Protoporphyrinogen oxidase is an enzyme of heme biosynthesis, and this target, possibly a single domain of it, comes from Gammaproteobacteria. Its sequence: MKTLILFSTRDGQTREIASYLASELKELGIQTDVANVHRIEEPQWENYDRVVIGASIRYGHYHSAFQEFVKKHATRLNSMPSAFYSVNLVARKPEKRTPQTNSYARKFLMNSQWRPDRCAVIAGALALPTLSLV

The binder was an antibody Fv, numbered sequentially along each chain, which started as: VH: QVQLVQSGAEVKKPGASVKVSCKGSGYTFTPYNIHWVRQAPGQRLEWIGEIDPLYDETKYNQKFKGRVTLTVDISASTAYMELSSLRSEDTAVYYCARDGEDTDIRSLGIWGQGTLVTVSS VL: DVVMTQSPLSLPVTPGEPASISCRSSQSLLQIEGNTFLNWYLQKPGQSPQLLIYGASNRDSGVPDRFSGSGSGTDFTLKISRVEAEDVGVYYCMQGLEDPPTFGQGTKVEIK

The site on the target centered on a loop carrying Arg58, Tyr59 and Gly60. It also took in Thr9 to Asp11, His38, Arg39, and partly helical stretches between Asn88 and Lys107. All structures and binding effects here are a prediction model's best guesses, not measurements.

The first design combined heavy-chain Tyr32→Val + Tyr55→Gln. Tyr32 had only grazed the target's Arg58, while Tyr55 had hydrogen-bonded to its Thr9 backbone and rested against His38. Should both edits be made, the prediction ran, recognition would deteriorate. No reliable pose emerged to explain why, and the start remained the incumbent, the best design so far.

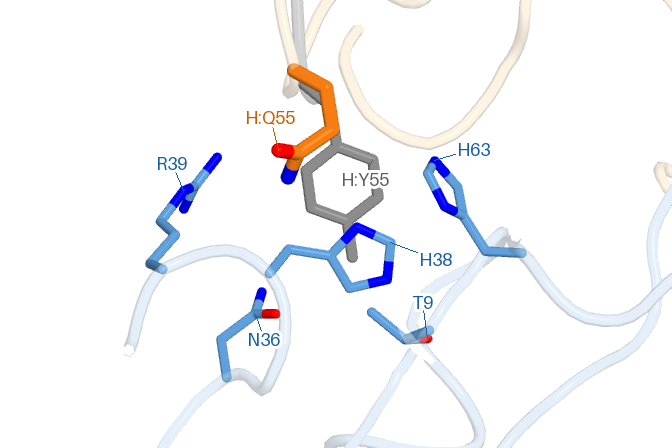
Heavy-chain Tyr55→Gln overlaid on the earlier pose, with the old side chain gray, the new one orange, and target residues including Thr9 and His38 blue. Throughout, dashed lines are the polar contacts of just the one model drawn; only those that persist from model to model count as bonds in the text.

Light-chain Glu33→Asp shortened a residue that had a salt bridge to target Arg106 and a backbone hydrogen bond to Ser103. Were the starting binder to take it on, the expected result would be a loss of binding. The pose was uncertain, so reduced reach is only a possible cause.

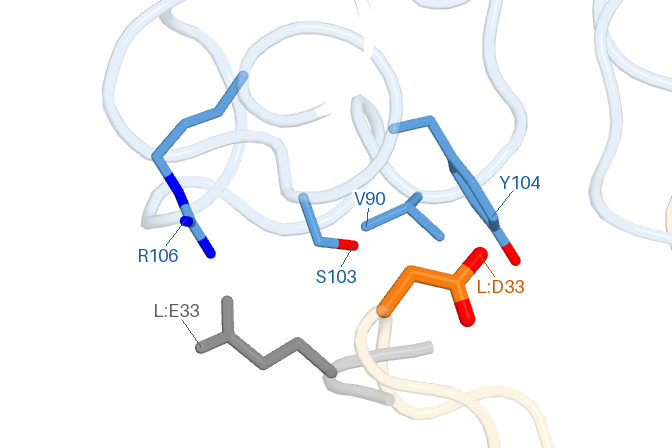
Light-chain Glu33→Asp overlaid on the earlier pose, near target Ser103 and Arg106.

Light-chain Gln31→His + Glu33→Asp repeated that shortening and replaced a glutamine that hydrogen-bonded to the target's Gly60 backbone and Tyr104. The change hurt predicted binding. Without a trustworthy pose, the histidine's part stayed unclear.

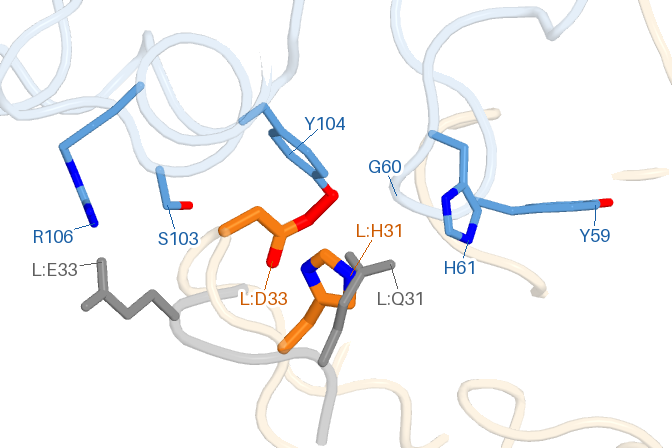
Light-chain Gln31→His + Glu33→Asp near target Gly60, Tyr104 and Arg106.

Light-chain Gly34→Met added a side chain where glycine had just brushed target Ser103 and Tyr104. Recognition was predicted to improve, making this the incumbent. Methionine nestled against target Val90, Lys96, Asn102, Ser103 and Tyr104, probably filling vacant space with its flexible, nonpolar chain. Among other shifts, heavy-chain Asp102 gained a salt bridge to target Arg92, while light-chain Glu33 lost its earlier bonds.

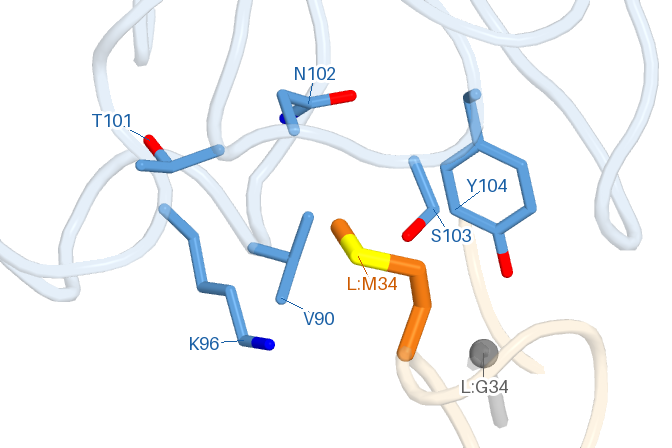
Light-chain Gly34→Met near target Val90, Lys96 and Tyr104.

Light-chain Ile32→Tyr altered a residue lying against target Ser103, Tyr104 and Lys107. The computed result was an improvement in binding, and the tyrosine joined Met34 in the incumbent. Its partners stayed the same, though a broad aromatic ring may cover this helical surface better.

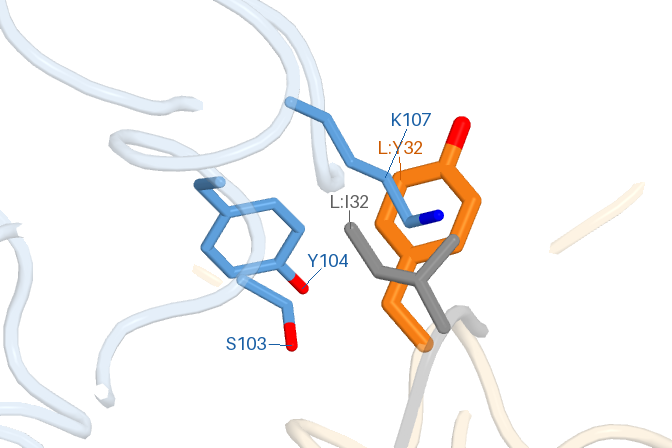
Light-chain Ile32→Tyr beside target Ser103, Tyr104 and Lys107.

Light-chain Tyr32→Ile + Asn35→Asp undid that edit and put a charge on a hydrogen-bond partner of target Tyr104. The pair hurt modelled binding badly. Aspartate still bonded to Tyr104, but light-chain Gln31 no longer did, and position 32 lost its backbone bond to target Ser103. Removing the ring and partly burying a charge may both have been costly.

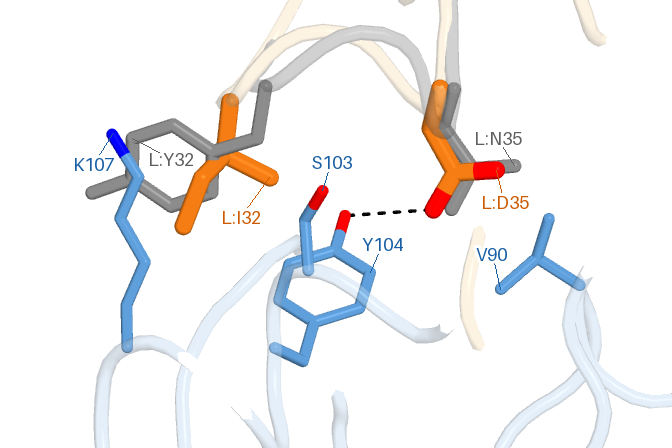
Light-chain Tyr32→Ile + Asn35→Asp near target Ser103 and Tyr104.

Heavy-chain Thr30→Lys + Tyr55→Gln changed a threonine with no lasting contact and the tyrosine touching target Thr9 and His38. With both made, recognition was expected to deteriorate sharply. Lysine found no steady partner, while glutamine kept the Thr9 bond, bonded to His38 and touched His63. These contacts did not explain the drop, and neither edit was tested alone.

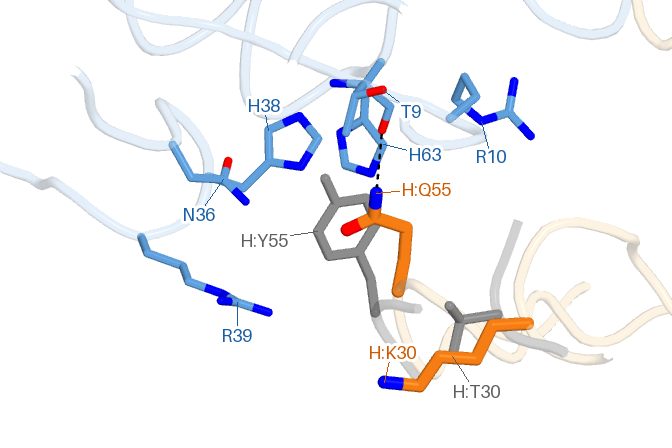
Heavy-chain Thr30→Lys + Tyr55→Gln with target Thr9, His38 and His63.

Next came heavy-chain Pro31→Asp + Ile105→Tyr. Proline had leaned on target Asp11 and bonded through its backbone to Arg58, and isoleucine had skimmed target Tyr59. The predicted result was a loss of binding. Aspartate kept proline's contacts, tyrosine made no stable ones, and heavy-chain Asp104 lost bonds to the target backbone at Tyr59 and Leu89. The larger ring may have disturbed its loop, though the aspartate could share the blame.

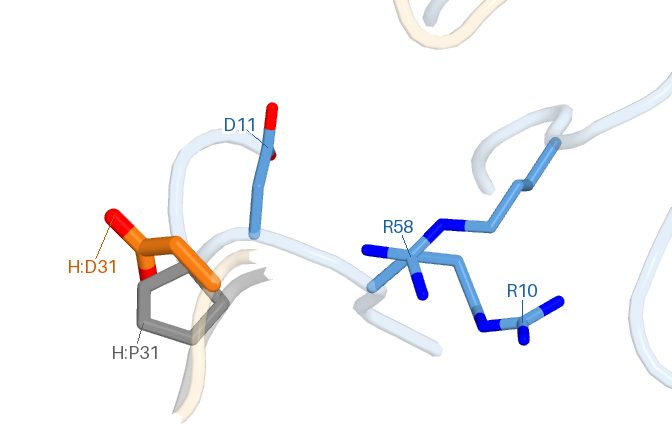
Heavy-chain Pro31→Asp near target Asp11 and Arg58.

Light-chain Gln31→Leu + Met34→Ser replaced the glutamine bonded to target Gly60 and Tyr104, and the methionine lodged among Val90, Lys96 and Tyr104. The change weakened computed binding. Leucine merely touched Gly60, and serine reached only Tyr104, so lost hydrogen bonds and lost packing plausibly both mattered.

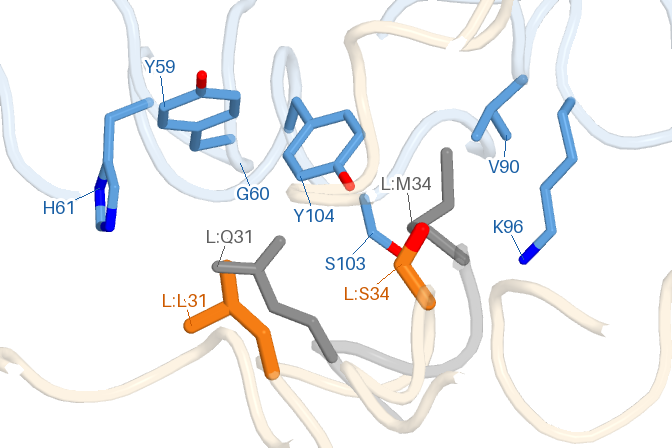
Light-chain Gln31→Leu + Met34→Ser near target Gly60, Val90 and Tyr104.

Heavy-chain Tyr55→Asp changed only the residue meeting target Thr9 and His38. Should it be made, the model indicated, recognition would suffer. Aspartate scarcely reached target His63 and was probably too short to do either of tyrosine's jobs.

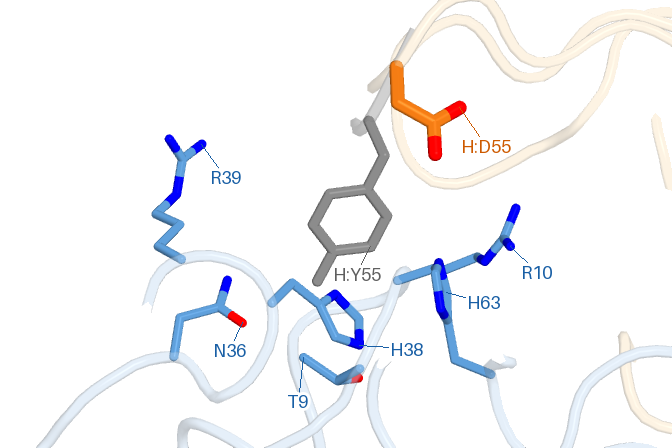
Heavy-chain Tyr55→Asp near target Thr9, His38 and His63.

Heavy-chain Leu54→Glu placed an acid where leucine had rested on target Arg10. The expected result was essentially no change in binding, so the incumbent stayed. Glutamate formed a salt bridge and a backbone hydrogen bond with target Arg39, perhaps just repaying the lost packing and the cost of shedding water.

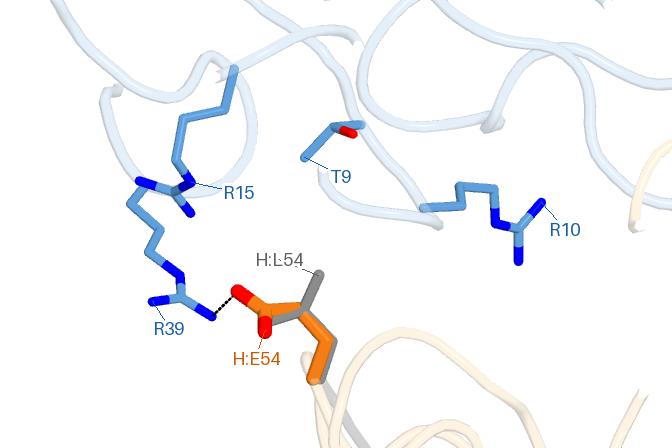
Heavy-chain Leu54→Glu near target Arg10 and Arg39.

Heavy-chain Tyr55→Leu offered tyrosine's partners, target Thr9 and His38, a purely nonpolar side chain. The edit hurt predicted binding. Leucine lay against target Arg10, His38 and His63 but made no bond to Thr9, suggesting that hydrophobic contact alone could not replace a hydroxyl-bearing ring.

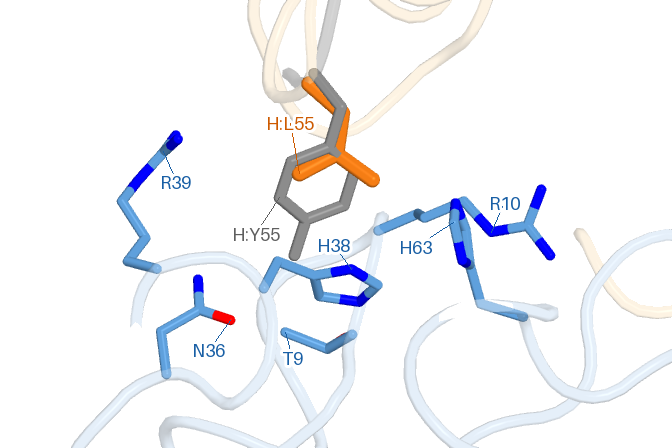
Heavy-chain Tyr55→Leu near target Arg10, His38 and His63.

Heavy-chain Pro31→Glu revisited the contact with target Asp11 and Arg58. Recognition was predicted to continue about unaltered, and the edit was not kept. Both contacts survived, presumably because a backbone hydrogen bond asks little of the side chain.

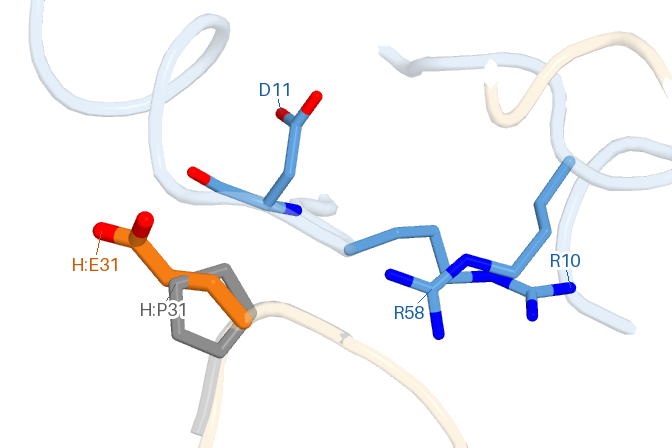
Heavy-chain Pro31→Glu near target Asp11 and Arg58.

Heavy-chain Asn33→Gln lengthened an amide that hydrogen-bonded to target Arg58 and Tyr59. Were the binder to adopt it, little change in binding would be expected, and the incumbent stood. Glutamine traded those bonds for packing against the same residues, apparently an even exchange.

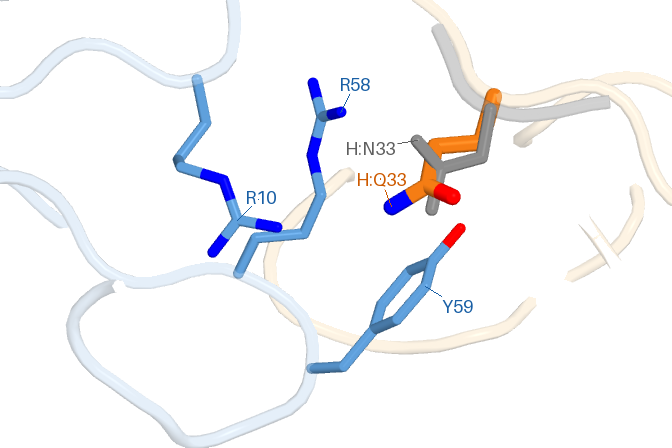
Heavy-chain Asn33→Gln beside target Arg58 and Tyr59.

Heavy-chain Pro31→Lys + light-chain Glu33→Asp changed the proline by target Asp11 and Arg58, and a glutamate whose backbone by then bonded to target Lys96. The pair helped predicted binding and entered the incumbent. Lysine kept proline's contacts and may have suited the acidic Asp11, though no salt bridge appeared. Aspartate added a salt bridge to Lys96 and a hydrogen bond to target Ser103, while light-chain Tyr32 lost its own Ser103 bond. Neither edit can take sole credit, but light-chain Met34 may have created a setting for aspartate that the start lacked.

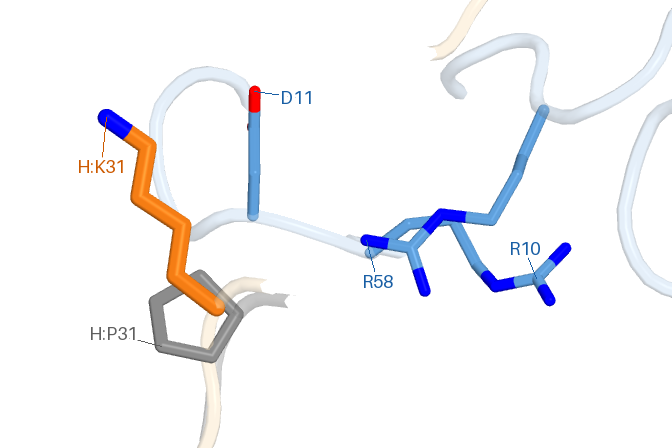
Heavy-chain Pro31→Lys near target Asp11 and Arg58.

That design was the best overall, with a confidently modelled interface and far better predicted binding than the start. It carried heavy-chain Pro31→Lys and light-chain Ile32→Tyr + Glu33→Asp + Gly34→Met: VH: QVQLVQSGAEVKKPGASVKVSCKGSGYTFTKYNIHWVRQAPGQRLEWIGEIDPLYDETKYNQKFKGRVTLTVDISASTAYMELSSLRSEDTAVYYCARDGEDTDIRSLGIWGQGTLVTVSS VL: DVVMTQSPLSLPVTPGEPASISCRSSQSLLQYDMNTFLNWYLQKPGQSPQLLIYGASNRDSGVPDRFSGSGSGTDFTLKISRVEAEDVGVYYCMQGLEDPPTFGQGTKVEIK

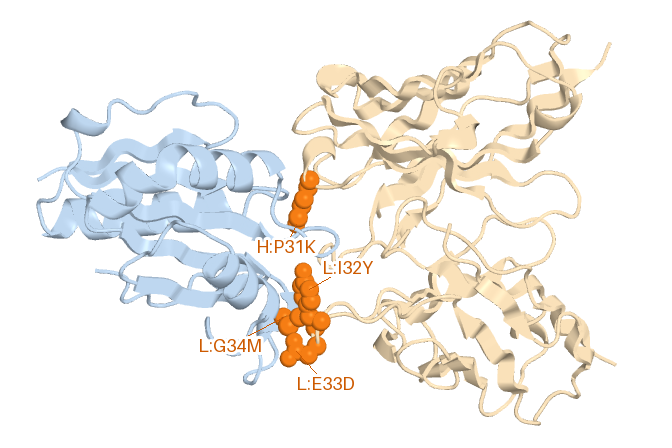
The final complex, with the target pale blue, the binder pale orange, and side chains that differ from the start as orange spheres.

For this target, the predictions favor a polar grip on the central loop. Heavy-chain Asn33, His35 and Asp99 hydrogen-bonded to target Tyr59, while heavy-chain Thr103 and Asp104 paired with the loop's backbone. At heavy-chain 55 they favor tyrosine, which both packed and hydrogen-bonded. Heavy-chain 31, 33 and 54 were more forgiving.

Around target Tyr104, they favor a light chain with a hydrogen-bonding glutamine at 31, an aromatic ring at 32, a long nonpolar side chain at 34 and probably a neutral amide at 35. Aspartate at light-chain 33 was favored only alongside other edits. They argue against replacing heavy-chain Tyr55, shrinking light-chain 32 or 34, or unsettling heavy-chain Asp104, and against assuming that a new salt bridge will pay for the contact it replaces.